The starting design is an antibody Fv set against the S4 RNA-binding domain of tyrosine--tRNA ligase from Staphylococcus aureus.

Target: TNIVEVLIETGISPSKRQAREDVNNGAIYINGERQQDVNYALAPEDKIDGEFTIIRRGKKKYFMVNYQ

Starting design: VH: EVQLVESGGGLVQPGGSLRLSCAASGFTFSDFYMNWVRQAPGKGLEWVGEIGTKRSKSTTHYAESVKGRFTISRDDSKNSLYLQMNSLKTEDTAVYYCARFPLNSDDSDNEDERKDPWGQGTTVTVSS VL: DIVMTQTPLSLSVTPGQPASISCKSSQSLRSKEGTNFLNWVLQKPGQSPQRLIYEASNRDSGVPDRFSGSGSGTDFTLKISRVEAEDVGVYYCMQSYDLPTFGQGTKLEIK

Modelled complex:
């Protein structure tokens, strides 16, 4: 699943243009690690215990992405 | 008093190259995505591409019709946007506009910075 | 790419009468928070384009209140309550949700 689509579906970013900007400007962290590739697809290793991923937008906004 | 002024248009043969410039004033140029839009004679508006801010490493995106042939760049110290057009085709004949399309409406004062300024356009004619 | 479809493509209106232009997008332009990334742009004869409406329903500064935008998601409408001679030109919808794209334009004429 592409990172831009995840940001849209979760509401972390309001539009695809903004999602790409958020990734490109270094505001997006996946489980604490910065992601700046707009083509990145979330991998199984991005799931903590196979259940969720923690995404941070900017300095203080944390989101939990739950998988089923 | 936001202004965008395009220049560099002209007559060029198919296969040729041309470089367009857009001079910006009246706003903080470096804070905004900048765009090129074109309009072929008697036709509608067509988005050509965009370039992001320095913070986003000036990432560019292009319409499929120009990808690989056109390159957008910016010089924030000169408040200038550029379009390098290579391998020009007759279908590239158009008036070219630079335009500011904000990512969102929350950044600034409505009166001055939420107007989507367009330049007056510069004409490119690609003909044998 | 998000395809924007305008109807009608041409409109001839008696002065003082209303006009309505439809714009439909191939994908939703609405954020989870409810913002619609849809703009209306007018190009008067011989002039550069100018934005009239942003976020589907908000008029830019200096745009007369006879212009109103409405709609959400994939269906949007621009209405002119009483058309005046100065309103002639070509109206475009434009989305900025993804890489920007325009509708084909609607030419408004006075008859």
């Amino acid at each position: 699943t592409n990172i831009v689509e995840v940001l849209i579906e979760t509401g972390i970013s309001p539009s695809k243009r903004q999602a790409r900007e958020d990734v490109n400007n270094g505001a997006i962290y996946i489980n604490g690690e910065r992601q700046q590739d707009v083509n990145y697809a979330l991998a199984p290793e991005d799931k903590i215990d196979g259940e969720f991923t923690i995404i941070r937008r900017g300095k203080k906004k944390y989101f939990m992405v739950n998988y089923q | 008093e936001v202004q965008l002024v395009e220049s560099g248009g002209g007559l060029v043969q198919p296969g040729g190259s041309l470089r367009l410039s857009c001079a910006a004033s009246g706003f903080t140029f470096s804070d905004f995505y900048m765009n090129w839009v074109r309009q072929a004679p008697g036709k509608g508006l067509e988005w050509v591409g965009e370039i992001g801010t320095k913070r986003s490493k000036s990432t560019t995106h292009y319409a499929e019709s120009v990808k690989g042939r056109f390159t957008i760049s910016r010089d924030d110290s000169k408040n200038s946007l550029y379009l390098q057009m290579n391998s020009l085709k007759t279908e590239d004949t158009a008036v070219y506009y630079c335009a500011r399309f904000p990512l969102n409406s929350d950044d600034s004062d409505n009166e001055d910075e939420r107007k989507d300024p367009w330049g007056q356009g510069t004409t490119v004619t690609v003909s044998s | 790419d998000i395809v924007m479809t305008q109807t009608p493509l041409s409109l001839s209106v008696t002065p003082g009468q209303p006009a309505s232009i439809s714009c439909k997008s191939s994908q939703s332009l609405r954020s989870k928070e409810g913002t619609n990334f849809l703009n209306w742009v007018l190009q008067k004869p011989g002039q550069s384009p100018q934005r009239l409406i942003y976020e589907a329903s908000n008029r830019d500064s200096g745009v007369p209140d006879r212009f109103s935008g409405s709609g959400s998601g994939t269906d949007f409408t621009l209405k002119i309550s009483r058309v005046e001679a100065e309103d002639v030109g070509v109206y475009y919808c434009m989305q900025s949700y993804d890489l920007p794209t325009f509708g084909q334009g609607t030419k408004l004429e006075i008859k």

Nothing here was measured: all structures and changes in binding are a model's predictions. Numbering is sequential along each chain; binder residues are marked VH or VL, and unmarked residues are the target's.

The Fv sits over a target helix bearing Arg17, Gln18 and Glu21. VH Glu50 forms a salt bridge with Arg17, VH Tyr33 hydrogen-bonds to Glu21, and VH Leu103 lies along the helix. VL Asp98 pairs with Arg20, while VL Ser31 and VL Phe37 cover Pro14 in the preceding loop.

What happens when VH Lys57 goes to Arg and VH Leu103 to Val? Predicted affinity is about the same, so the starting design remains the parent. Where the lysine only grazed Gln36, arginine hydrogen-bonds to its backbone and to Asn24. Valine covers Arg17, Gln18 and Glu21 as leucine did. Losses elsewhere, including the bond from VH Ser56 to Glu21, may offset the new bonds.

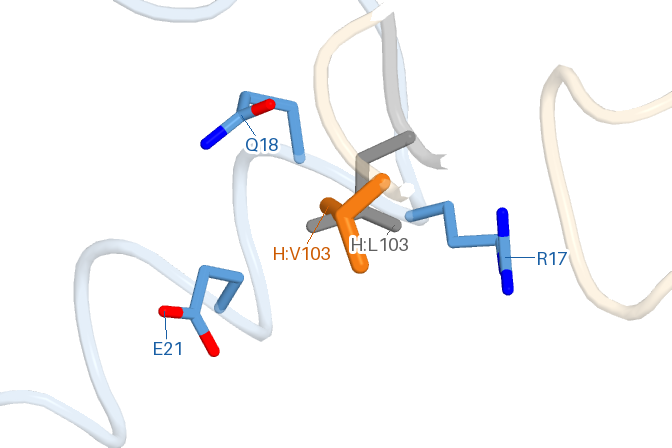
VH Leu103 to Val beside Arg17, Gln18 and Glu21, with the old side chain gray, the new one orange and target residues blue. Dashes in these pictures mark polar contacts in a single prediction; the description keeps to bonds found in a majority of the models.

How does the design take VH Tyr33 to His with VL Pro100 to Trp? The pair is predicted to diminish binding sharply, and no reliable pose emerges. Histidine may be too short to keep tyrosine's bond to Glu21, or tryptophan too bulky where proline rested against Arg17.

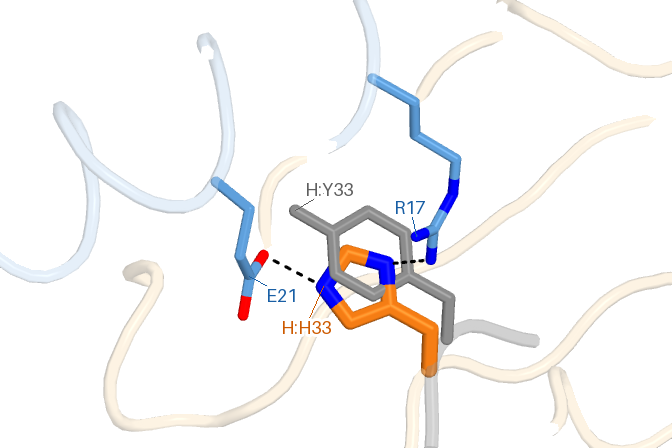
VH Tyr33 to His, shown with Arg17 and Glu21.

What about VH Arg55 to Asn and VL Phe37 to Met? Predicted affinity is far lower, and the Fv cannot be placed with confidence. The arginine only brushed Asn24 and Asn25, whereas the phenylalanine lay against Pro14 and Ser15. Aromatic rings stack well on proline, so losing the ring is a plausible cause.

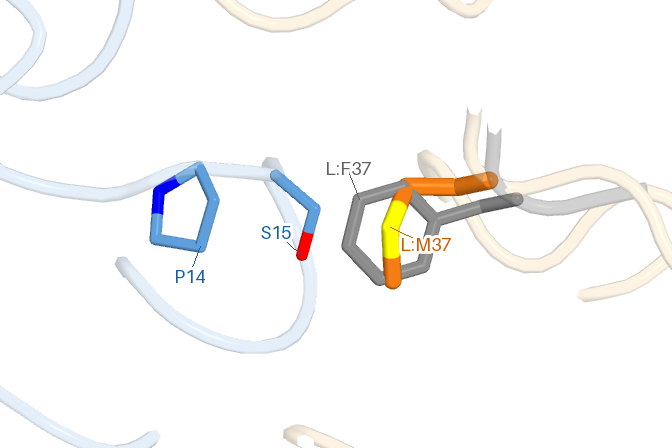
VL Phe37 to Met, shown with Pro14 and Ser15.

What comes of pairing VH Leu103 to Val with VL Ser96 to Thr? Predicted binding hardly moves. Valine again keeps leucine's contacts, and threonine skims Ser15 and Arg17 where serine skimmed only Arg17. Both mutations preserve the side chain's character, and neither is kept.

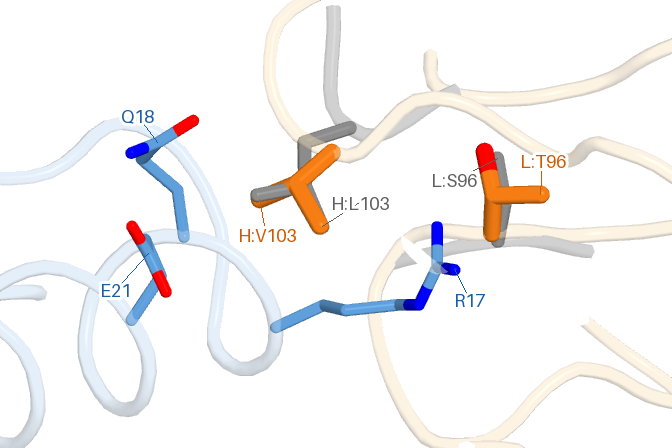
VH Leu103 to Val and VL Ser96 to Thr, with Arg17, Gln18 and Glu21.

And if VH Lys57 to Arg comes with VL Pro100 to Ile? Predicted affinity is higher, and this design becomes the parent. Arginine turns lysine's glancing contact into packing against Gln36, hydrogen-bonds to Asn24, and bonds to the backbone of both. Its broad guanidinium group suits such neighboring acceptors. Isoleucine touches Arg17 less than proline did. The contacts point to arginine, but it brought no gain in the first trial, so the credit stays with the pair.

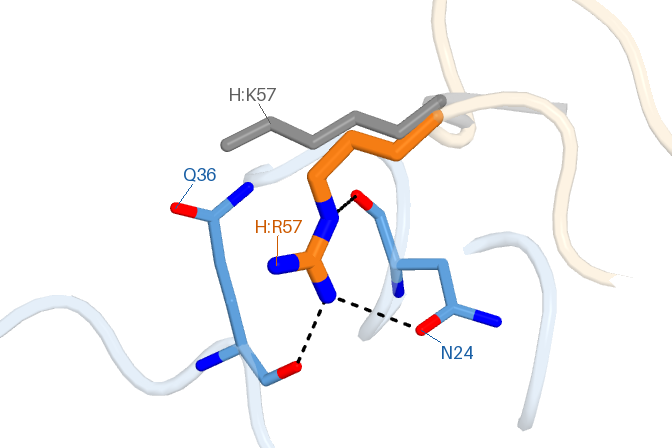
VH Lys57 to Arg, shown with Asn24 and Gln36.

On this parent, what do VH Leu103 to Val and VL Arg30 to Gln do? They are predicted to boost binding slightly, and both are carried forward. Leucine here reached only Arg17 and Glu21, and valine adds Gln18. VL position 30 has no lasting target contact with either side chain. Since earlier pairs containing this valine were neutral, the source of the gain is uncertain.

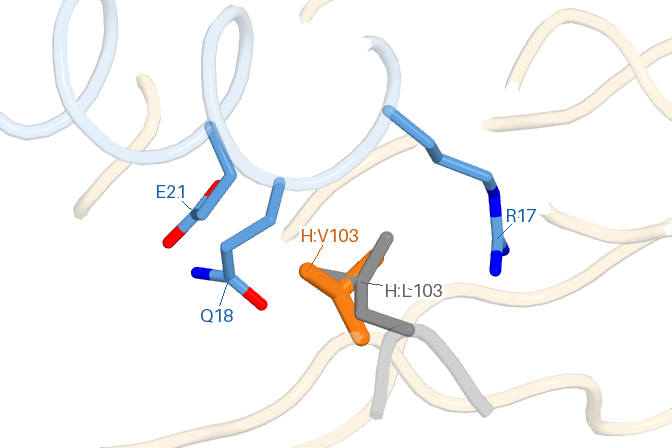
VH Leu103 to Val, shown with Arg17, Gln18 and Glu21.

How do VH Asn104 to Ser and VH Ser108 to Ile fare? Predicted affinity is essentially unchanged, and the parent stays. VH position 104 bonds to Gln18 through its backbone, which serine supplies just as well, and VH position 108 never settles on the target. Nearby loop residues pick up contacts with Ala27, Gly58 and Lys59, to no evident benefit.

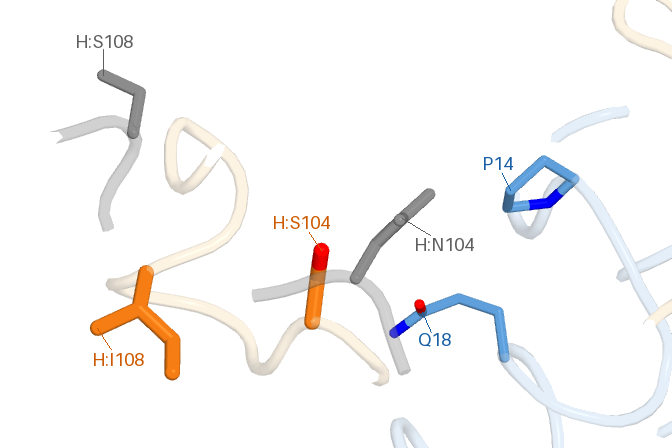
VH Asn104 to Ser and VH Ser108 to Ile, with Pro14 and Gln18.

What follows from VL Ser31 to Trp and VL Asp98 to Gln? Predicted binding falls steeply, leaving no trustworthy pose. Tryptophan may not fit where the small serine met Pro14. Neutral glutamine, meanwhile, cannot reproduce the salt bridge to Arg20 that aspartate made while resting on Lys16. Either change could be responsible.

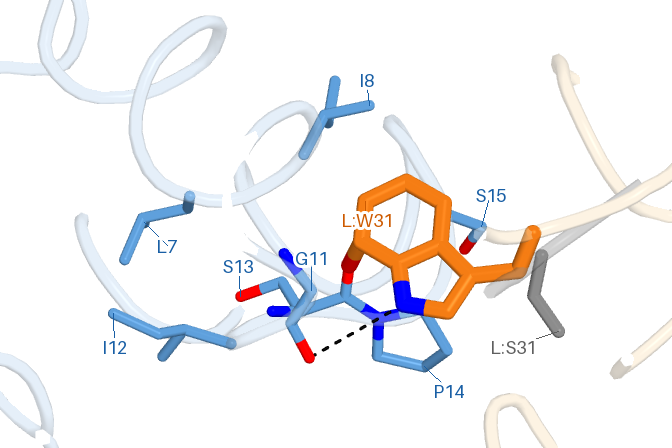
VL Ser31 to Trp, with target residues including Ile8, Gly11, Pro14 and Ser15.

What is the effect of VH Val103 to Asp with VL Phe37 to Met? This trial gives much lower predicted affinity. Aspartate hydrogen-bonds to Gln18 but gives up valine's packing against Arg17 and Glu21, and its charge sits near Glu21 and Asp22, which probably repel it. Methionine scarcely reaches the Pro14 and Ser15 that the ring covered. The links from VH Tyr33 to Glu21 and VH Glu50 to Arg17 also disappear.

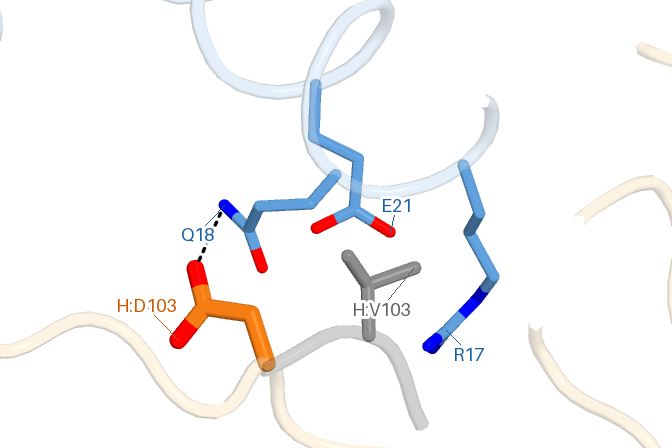
VH Val103 to Asp, shown with Arg17, Gln18 and Glu21.

Where do VL Ser31 to Val and VL Phe37 to Trp lead? They are predicted to diminish binding greatly. Valine keeps serine's contact with Pro14 and adds Ile8, while tryptophan keeps phenylalanine's packing and bonds to the Pro14 backbone. However, VL Lys32 loses its hold on Glu9 and Gly11. The added bulk may displace this binder loop, though the contacts do not readily explain so large a drop.

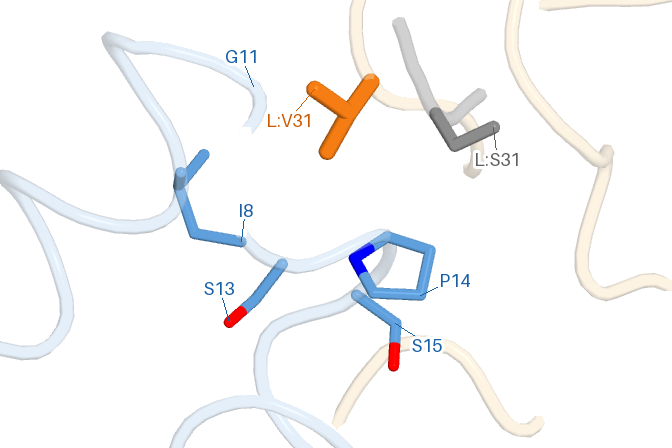
VL Ser31 to Val, with Ile8, Gly11, Ser13, Pro14 and Ser15.

How about VH Arg55 to Tyr together with VH Val103 to Asn? Predicted affinity ends up far below the parent's. Tyrosine only grazes Asn24 and Asn25, where arginine leaned on Asn25, and asparagine makes faint contact with the helix that valine covered. VH Tyr33 and VH Glu50 again lose their bonds to Glu21 and Arg17, suggesting that a nonpolar VH residue 103 helps seat the helix.

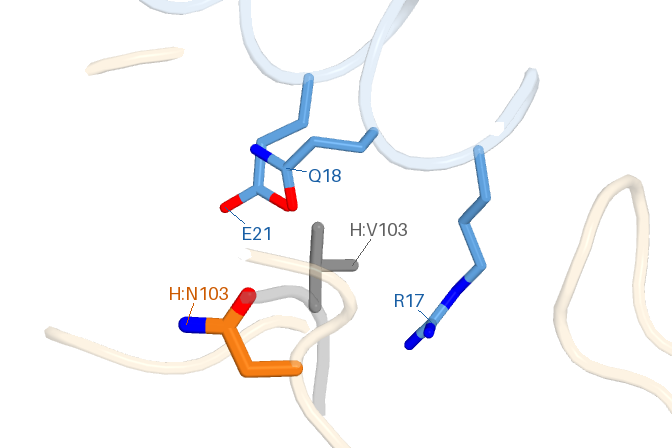
VH Val103 to Asn, shown with Arg17, Gln18 and Glu21.

What do VH Asp106 to Glu and VH Asp116 to Glu bring? Predicted affinity is slightly higher, and both mutations pass into the parent. Each lengthens a side chain while keeping its charge. Neither position holds a steady contact with the target before or after, so the contacts leave this gain unexplained.

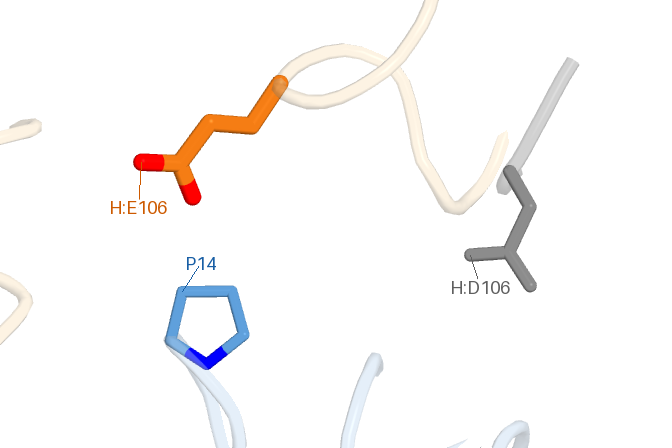
VH Asp106 to Glu, shown with Pro14, with the old binder laid onto the new pose.

What if VH Gly52 goes to Ser and VH Pro102 to Gly? The pair is predicted to diminish binding and is dropped. VH position 52 makes no stable target contact either way, and the new glycine retains proline's backbone bond to Arg17. Elsewhere, packing against Asn24 and Asn25 is lost. Glycine and proline strongly affect backbone freedom, so altered loop shapes may be the cause.

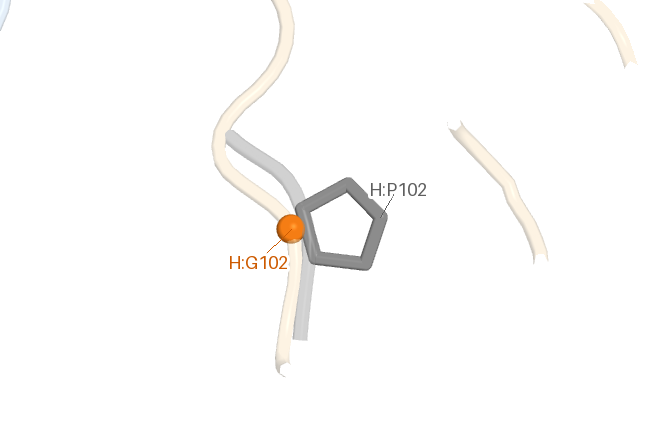
VH Pro102 to Gly, with no target residue close enough to be drawn.

How does the parent respond to VH Arg55 to Ser and VH Val103 to Ile? Predicted affinity holds level, and the parent is retained. Isoleucine covers the same helix residues as valine. Serine loosens arginine's contact with Asn25, while VH Ser56 gains a bond to Glu21. This tolerance hints that the earlier losses involving VH Arg55 owed more to the accompanying mutations.

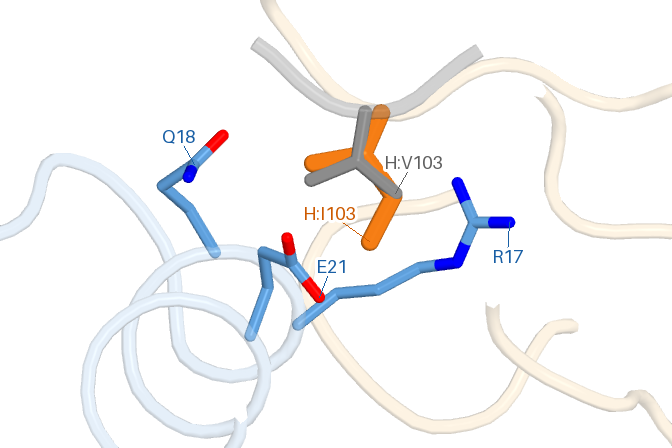
VH Val103 to Ile, shown with Arg17, Gln18 and Glu21.

The best design therefore carries VH Lys57 to Arg, VH Leu103 to Val, VH Asp106 to Glu, VH Asp116 to Glu, VL Arg30 to Gln and VL Pro100 to Ile. Its predicted affinity is much higher than the starting design's, and its interface is modelled with moderate confidence.

Final design: VH: EVQLVESGGGLVQPGGSLRLSCAASGFTFSDFYMNWVRQAPGKGLEWVGEIGTKRSRSTTHYAESVKGRFTISRDDSKNSLYLQMNSLKTEDTAVYYCARFPVNSEDSDNEDERKEPWGQGTTVTVSS VL: DIVMTQTPLSLSVTPGQPASISCKSSQSLQSKEGTNFLNWVLQKPGQSPQRLIYEASNRDSGVPDRFSGSGSGTDFTLKISRVEAEDVGVYYCMQSYDLITFGQGTKLEIK

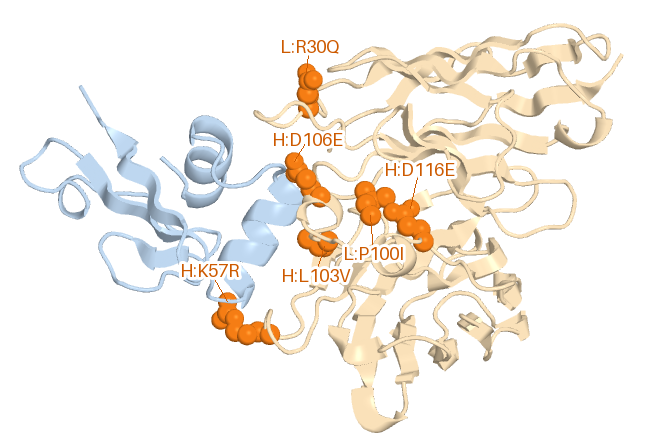
The final complex, with the target pale blue, the binder pale orange and side chains that differ from the start as orange spheres.

Because mutations came in pairs, lessons about single positions are inferences. The predictions favor a binder that meets the helix's charged residues with VH Glu50 at Arg17, VL Asp98 at Arg20 and VH Tyr33 at Glu21, supported by backbone bonds to Arg17 from VH Phe101, VH Pro102 and VL Tyr97. They favor an aliphatic side chain at VH position 103, whether valine, leucine or isoleucine, and the small VL Ser31 beside VL Phe37 over Pro14. Near Asn24 and Gln36 they favor VH Arg57, at least when VL Ile100 accompanies it. They disfavor polar or acidic residues at VH position 103, extra bulk or a lost ring against Pro14, and changes that cost the bonds to Arg17, Arg20 or Glu21.